# Editing a nanobody against a response regulatory domain

Target sequence: MPTPDDDATRLAVLIISHDPLASALLGAAVEIAGHAPHFPQDGERVRVSLLRVRPRLVLVDCEHDEACSESFVGPSLMTGARILLFRSSRSRVPVKDFVSRLGLRTVELPSDSAFLMQQIRDSLAH

Starting nanobody: EVQLVESGGGVVQPGGSLRLSCVASRIDFRLLFMAWYRQTPGNQRDWLATIGIFGTKTYADSVKGRFTVSRDNAKNTVYLQMNSLRPEDTALYYCRDQVFKYWGQGTLVTVSS

In silico complex, binder last:
């Protein structure tokens, strides 16, 4: 008989980035935080990933044009998912207007691993 | 170049079990988020299971309770234990790295009486 608490305490986190090293780092941080990392599949549009995974938190690389957009983030928030944006300190992509309008947080990378885990846990706790 | 090589496929009767293996080479296996997929003729590859670098496991509803994913980092190997096999589990089975997106060549599983 499965215990209901196992399903309630481990949450799905969808990680969207074109940078595989960033994806691996974020995936590791999600696991250490006690949660389940998921990634878009090959050729999968991010809206399809959202519906397949049904995540409680989406980690979005600000350099990912499809995902770092109001057309993806708005519907994601409507499903009840939380959004945490990530931005490289070397990024030349400007912060888009919708980010401040929707009250979203952006975390700069590289980042201390303990700080990153704390941001993930904080996003999932509230 | 990175290689993923599946093995352990074969012919098995309904209700039977098989254990598939996938060996990774030329990459640090400890950094791989490994997954298993299967494909029947004329269809897309269907995701079955994922195992994270710290052993976090997730499963598709169609196989939950029957299939178990595991990994042995010392052997650079991910496993898929398949129990209570059904004829509809007949497929070409692939392992995949979810982050760097490498595919194996596949191993055939046939479930028939």
């Amino acid at each position: 008989m499965p215990t209901p608490d196992d399903d309630a305490t481990r949450l799905a986190v969808l990680i969207i980035s074109h940078d595989p090293l960033a994806s691996a780092l974020l995936g590791a941080a999600v696991e250490i935080a006690g949660h389940a990392p998921h990634f878009p599949q090959d050729g999968e549009r991010v809206r399809v990933s959202l519906l397949r995974v049904r995540p409680r938190l989406v980690l979005v690389d600000c350099e990912h044009d499809e995902a770092c957009s109001e057309s993806f983030v708005g519907p994601s928030l409507m499903t009840g998912a939380r959004i945490l944006l990530f931005r490289s300190s070397r990024s030349r992509v400007p912060v888009k207007d919708f980010v401040s309008r929707l009250g979203l947080r952006t975390v700069e990378l590289p980042s201390d691993s303990a700080f990153l885990m704390q941001q993930i846990r904080d996003s999932l706790a509230h | 170049e990175v290689q993923l090589v599946e093995s352990g496929g074969g012919v098995v009767q309904p209700g039977g079990s098989l254990r598939l293996s996938c060996v990774a080479s030329r990459i640090d296996f400890r950094l791989l988020f490994m997954a298993w997929y299967r494909q029947t003729p004329g269809n897309q590859r269907d995701w079955l299971a994922t195992i994270g670098i710290f052993g976090t496991k997730t499963y598709a509803d169609s196989v939950k309770g029957r299939f178990t994913v595991s990994r042995d980092n010392a052997k650079n190997t991910v496993y898929l234990q398949m129990n209570s096999l059904r004829p509809e589990d007949t497929a070409l089975y692939y392992c995949r790295d979810q982050v760097f997106k490498y595919w194996g060549q596949g191993t055939l599983v046939t479930v028939s009486s």

The target is a response regulatory domain-containing protein from Gemmatimonadota. Its binding site combines a helical stretch from P20 to I32, a strand from A36 to H38, and loop residues including R10, F39, P40 and D42. Numbering runs sequentially along each chain, without an antibody scheme. All structures and binding outcomes here are computed predictions, not measurements.

In the starting nanobody, F33 of CDR1 lies against the target's G27, E31, P37 and F39. CDR2 gathers around the target's E31, hydrogen-bonding to it through the backbone of residues 53 to 56. In CDR3, V99 and F100 meet the helix near the target's P20, while R96 forms a salt bridge with the target's D42.

Each trial edits the nanobody and is compared with the parent sequence, meaning the best design so far.

## CDR3 and its neighbors across the interface

Trial 1. If R96Q were adopted, would it be worth keeping for binding purposes?

Result: Not especially. Predicted binding barely changes, and the parent sequence stays. Neutral glutamine gives up the salt bridge with the target's D42 and only grazes that residue, while the binder's V99 loses contact with the target's S23. The charge pair apparently contributes little overall, perhaps because water competes for both partners.

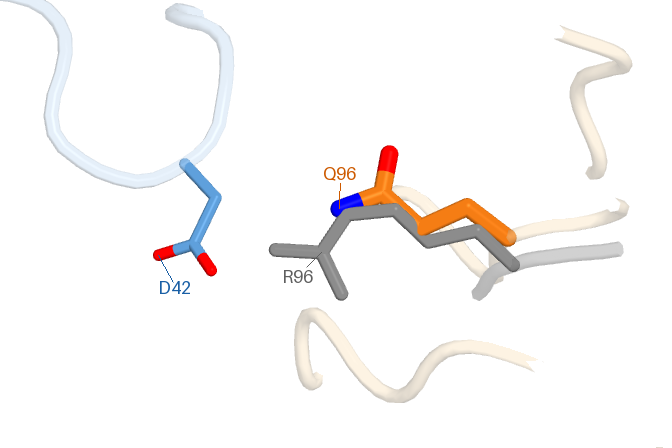
R96Q is shown beside the target's D42, with the old side chain in gray, the new one in orange and target residues in blue. Each close-up shows one of several predicted models, with close polar atoms joined by dashes; the text counts only contacts that most of the models share.

Trial 2. True or false: compared with the parent sequence, Q98E in CDR3 changes binding very little.

Result: False. Predicted binding deteriorates, and the edit is dropped. Glutamate rests against the target's F39, which glutamine only brushed, but the binder's V99 again loses the target's S23. Pressing a charge against a nonpolar ring may be unhelpful in this setting, so closer contact need not mean better contact.

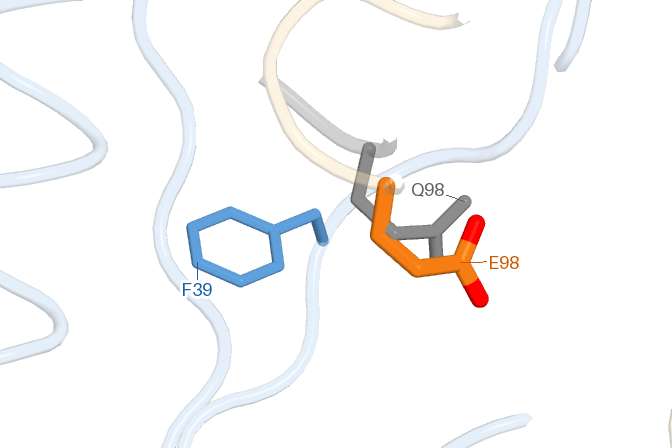
Q98E is shown with the target's F39.

## CDR2 and CDR3 along the helix

Trial 3. Does I53N/T56R/K57Y in CDR2 leave binding unchanged?

Result: No. Predicted binding falls sharply, and the edits are discarded. In the parent sequence, I53 and T56 hydrogen-bond to the target's E31, T56 also fits against the target's R10 and A36, and K57 skims R10. The edited nanobody cannot be placed reliably, so its contacts are unknown. A long, positive arginine beside R10 is a plausible problem, but no single edit can be blamed.

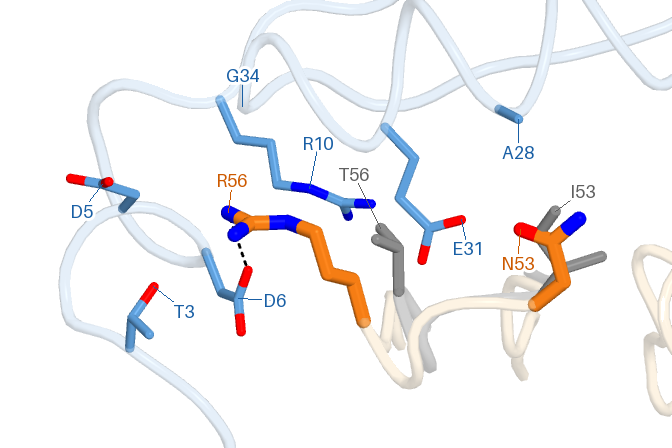
T56R and I53N are shown with target residues including R10, A28, E31 and G34.

Trial 4. Would F100Y in CDR3 be worth keeping?

Result: No, predicted binding declines with it. Phenylalanine lies against the target's P20 and L21, whereas tyrosine holds only P20. This patch is nonpolar, and the added hydroxyl may shift the ring without finding a hydrogen-bond partner in return.

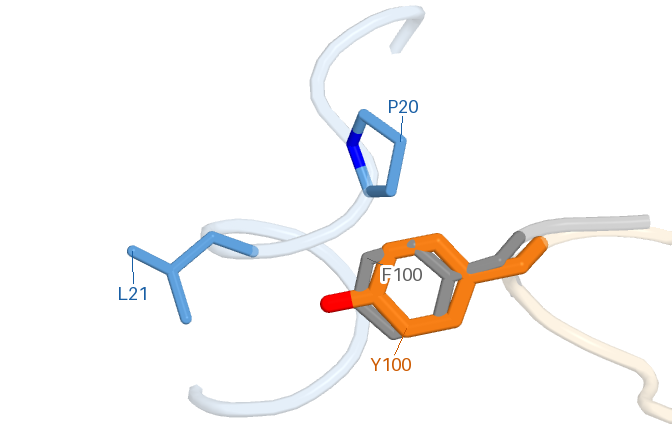
F100Y is shown with the target's P20 and L21.

Trial 5. True or false: G52Y/I53R/F54Y in CDR2 makes little difference to binding.

Result: False. Predicted binding deteriorates badly, and the set is rejected. Originally G52 sits just within reach of the target's E31, I53 and F54 bond to it through their backbone, and F54 covers the target's A28, E31 and I32. After the edits, the model finds no dependable arrangement. Replacing glycine with a large ring could crowd the loop, though this trial cannot separate that from the other changes.

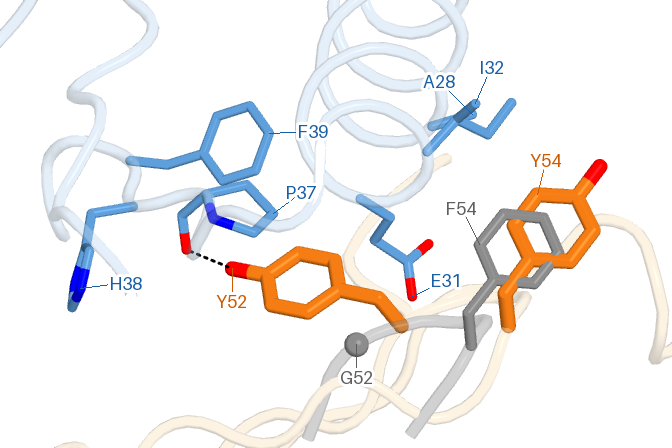
F54Y and G52Y are shown with target residues including A28, E31, I32 and P37.

Trial 6. Does G52H alone leave binding unchanged?

Result: No. Predicted binding drops steeply, so G52 stays. Glycine makes only slight contact with the target's E31, yet histidine leaves the complex without a trustworthy placement. With the edit isolated, the likely lesson is that this position has no room for a ring. A residue can matter for the space it leaves.

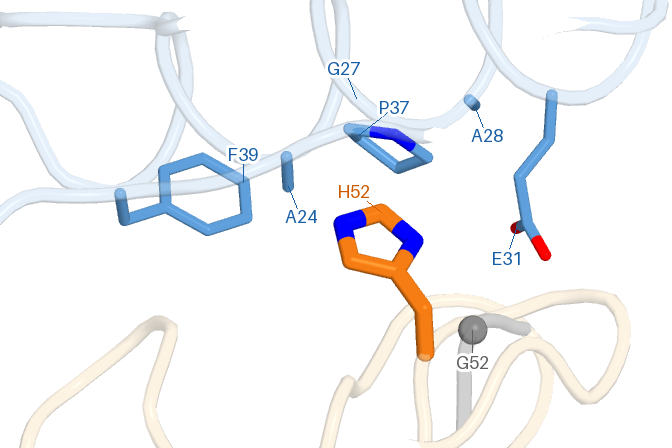
G52H is shown with target residues including G27, E31, P37 and F39.

Trial 7. If G55P were adopted in CDR2, would it help binding?

Result: No. Binding is predicted to be far weaker, and the edit is dropped. Glycine's backbone hydrogen-bonds to the target's E31, while the proline variant has no convincing docked position. Proline lacks a backbone NH to donate and restricts how a loop can bend, and either property could disrupt the hold on E31.

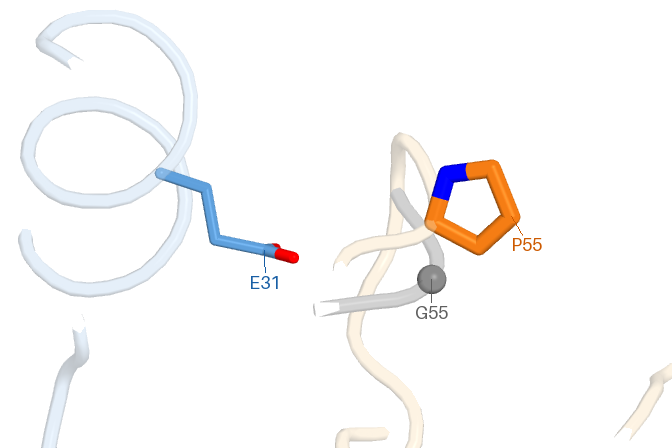
G55P is shown with the target's E31.

Trial 8. True or false: I53L/F100I/K101R, spanning CDR2 and CDR3, changes binding very little.

Result: False. Predicted binding worsens, and the parent sequence stands. L53 preserves the backbone bond to the target's E31. R101 gains a hydrogen bond to the backbone of the target's P40 and a salt bridge with D42, residues that lysine only approached. I100, however, makes no lasting contact where phenylalanine covered the target's P20 and L21. That loss may outweigh the polar gains, although the edits are not tested separately.

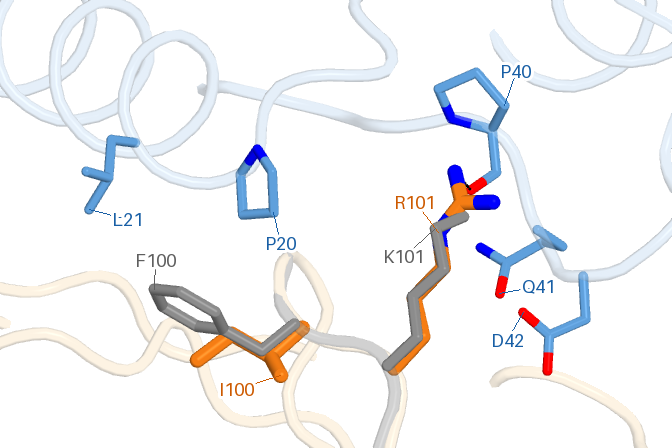
K101R and F100I are shown with the target's P20, L21, P40, Q41 and D42.

Trial 9. Does G55H leave binding unchanged?

Result: Yes, essentially unchanged in the prediction, so it is not adopted. Histidine keeps the backbone hydrogen bond that glycine makes to the target's E31. Set beside G55P, this suggests that position 55 can accommodate a sizable side chain as long as its backbone can still do the same job.

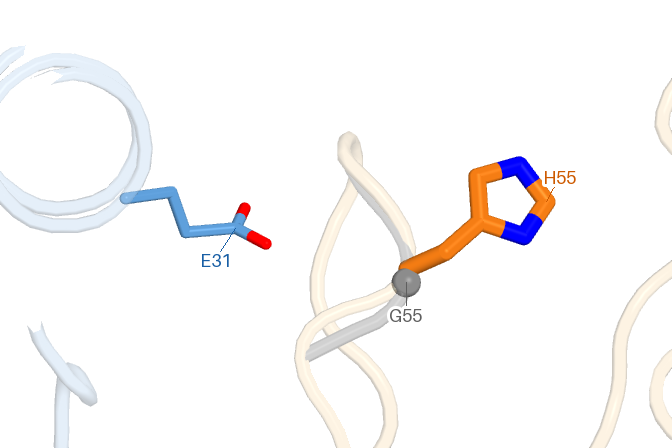
G55H is shown with the target's E31.

Trial 10. Would K101W in CDR3 be worth adopting?

Result: No, predicted binding declines with it. Lysine lightly touches the target's P40, Q41 and D42, while tryptophan grazes only D42. Such faint contacts explain little, but a flexible positive chain probably suits this polar, acidic loop better than a bulky ring does.

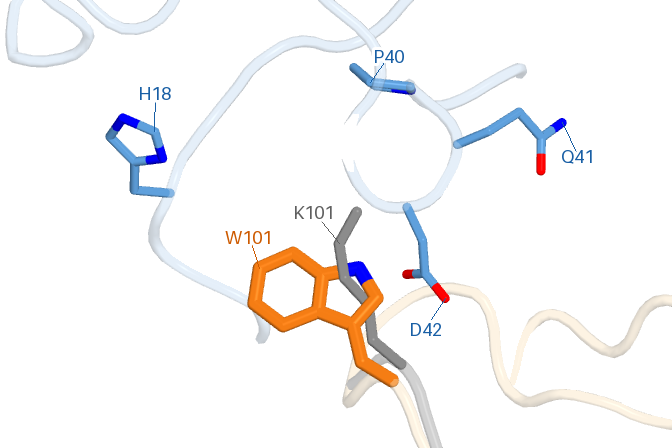
K101W is shown with the target's H18, P40, Q41 and D42.

## CDR1 and CDR2 around the target's E31

Trial 11. True or false: G52A has little effect on binding.

Result: True. Predicted binding is about the same, and glycine is retained. Alanine's methyl group settles against the target's E31 and P37, but the binder's F33 loses its contact with E31. The gain and loss may cancel. Position 52 seems to have space for a methyl group, though not for the rings tried earlier.

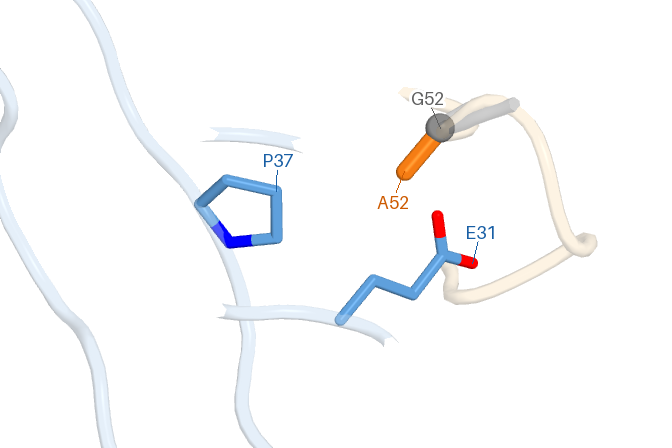
G52A is shown with the target's E31 and P37.

Trial 12. Does T56V leave binding unchanged?

Result: Yes, the prediction hardly moves, and T56 stays. Valine has nearly the shape of threonine, with a methyl in place of the hydroxyl. It still nestles against the target's R10, E31 and A36 and keeps the backbone bond to E31, losing only the side-chain hydrogen bond. Shape and backbone therefore appear to matter more here than the hydroxyl.

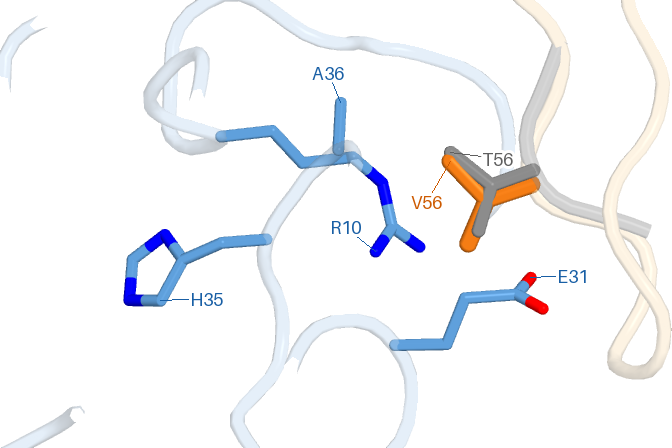
T56V is shown with the target's R10, E31, H35 and A36.

Trial 13. If F33Y/F54Y/K57I were adopted across CDR1 and CDR2, would the set be worth keeping?

Result: Yes. Predicted binding improves, and this design becomes the parent sequence. Y33 keeps the contacts of phenylalanine and extends to the target's A24. It also hydrogen-bonds to the target's E31 and to the backbone of G27 and A28. Y54 meets the target's A28, E31 and I32 just as F54 did. I57 makes a backbone hydrogen bond to the target's R10, which lysine only skimmed, and it removes a positive charge near that arginine.

Unlike the tyrosine tried at position 100, Y33 finds partners for its hydroxyl. That makes it a plausible contributor, but the credit belongs to the set. F54Y was also part of trial 5, so it seems unlikely to have caused that collapse by itself.

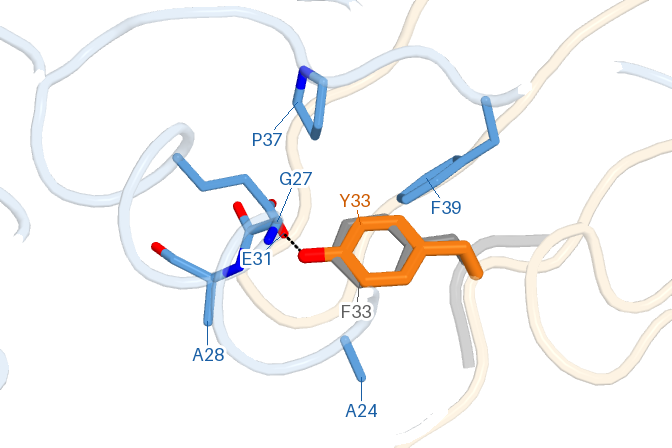
F33Y is shown with the target's A24, G27, A28, E31, P37 and F39.

## The target's strand and the F39 to D42 loop

Trial 14. True or false: compared with the new parent sequence, T58F in CDR2 changes binding very little.

Result: False. Predicted binding deteriorates severely, and the edit is discarded. Threonine lightly touches the target's A36 and H38, whereas with phenylalanine the nanobody has no reliable position on the target. The gap beside the strand may be too narrow for a ring.

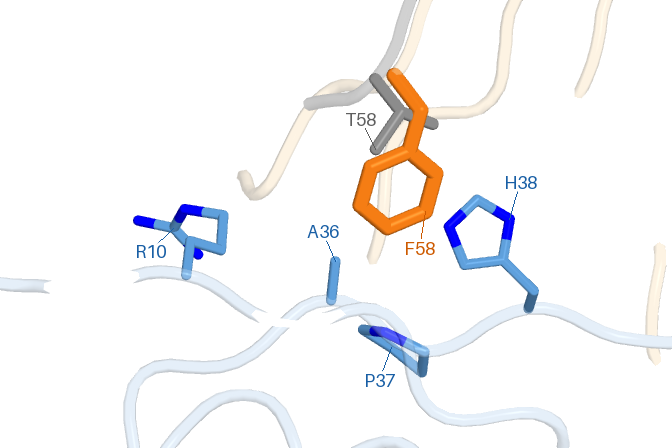
T58F is shown with the target's R10, A36, P37 and H38.

Trial 15. Does L31I/T58Q/V99I, with an edit in each CDR, leave binding unchanged?

Result: No. Predicted binding goes down a long way, and none of these edits is kept. The binder's I31 brushes the target's L21 and A24 as leucine did, and I99 retains valine's contacts with the target's P20, S23 and F39. Q58 skims the target's strand, now including P37, while the binder's I57 loses its backbone bond to the target's R10.

These modest changes do not fully explain so large a drop. Together with T58F, they hint that a larger residue at 58 disturbs CDR2, but T58Q is not isolated.

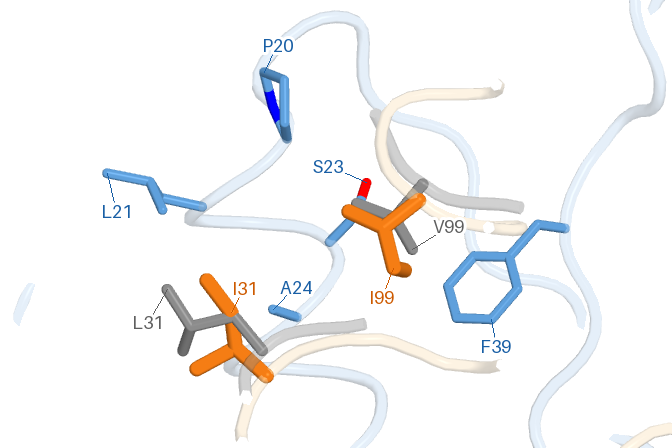
V99I and L31I are shown with the target's P20, L21, S23, A24 and F39.

Trial 16. If R96Q were adopted in the current parent sequence, would it be worth keeping?

Result: Yes. Predicted binding improves, and the edit joins the parent sequence. As in trial 1, the salt bridge with the target's D42 gives way to a glancing contact. This time the binder's K101 comes to rest against D42, and V99 does not lose the target's S23. Removing arginine may give lysine better access to the loop. The same edit made no real difference before F33Y/F54Y/K57I, so its value depends on the surrounding sequence.

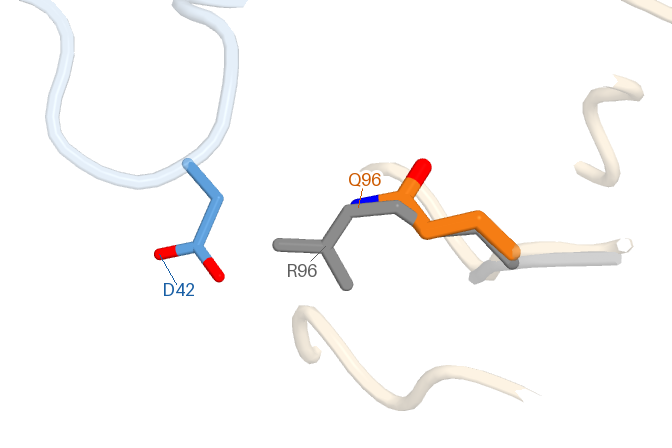
R96Q is shown with the target's D42.

Trial 17. True or false: Q98E, made in this parent sequence, changes binding very little.

Result: False. Predicted binding improves, and the edit is kept. Glutamine and glutamate both just reach the target's F39 and P40, so direct contacts do not explain the gain. In contrast to trial 2, glutamate does not press against F39 and the binder's V99 holds on to the target's S23. The intervening edits may have positioned CDR3 to carry the charge more comfortably.

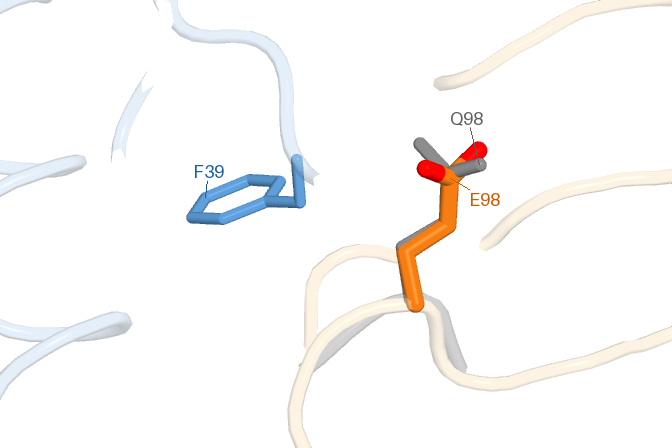
Q98E is shown with the target's F39.

## What this target wants from a binder

The best design carries F33Y/F54Y/K57I/R96Q/Q98E. It is predicted to bind far better than the starting nanobody, with a confidently modelled interface.

Final sequence: EVQLVESGGGVVQPGGSLRLSCVASRIDFRLLYMAWYRQTPGNQRDWLATIGIYGTITYADSVKGRFTVSRDNAKNTVYLQMNSLRPEDTALYYCQDEVFKYWGQGTLVTVSS

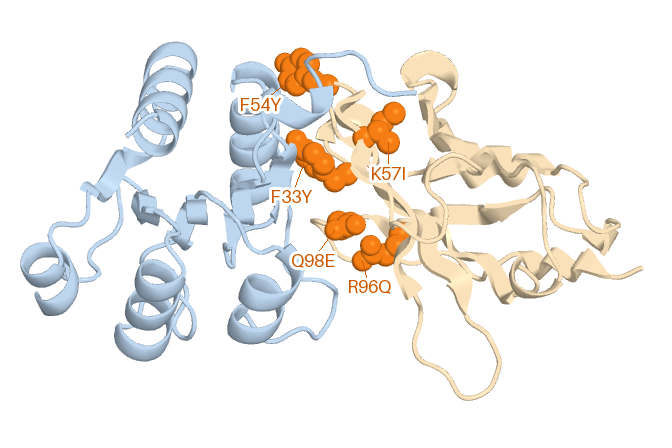
The whole final complex is shown with the target in pale blue, the binder in pale orange and side chains that differ from the start as orange spheres.

The predictions favor an interface centered on the target's E31, held by the backbone of binder residues 53 to 56. Beside it, they favor an aromatic residue at 33, with tyrosine able both to fill the space and to hydrogen-bond to the helix. An aromatic residue at 54 covers the target's A28 and I32. A compact threonine or valine suits position 56, and I57 in the best design offers its backbone to the target's R10.

Near the target's P20, L21 and F39, the models favor nonpolar side chains, supplied by the binder's L31, V99 and F100. The target's P40 to D42 loop suits polar partners: in the final complex, the binder's K101 hydrogen-bonds to the P40 backbone and lies against D42, while framework residue W103 hydrogen-bonds to D42. Q96 and E98 are favored only in the edited background, so an unhelpful edit can deserve another try once the sequence has changed.

The predictions argue for keeping position 52 as small as glycine or alanine and leaving threonine at 58. They argue against rings at either position, proline at 55, tyrosine at 100 and tryptophan at 101.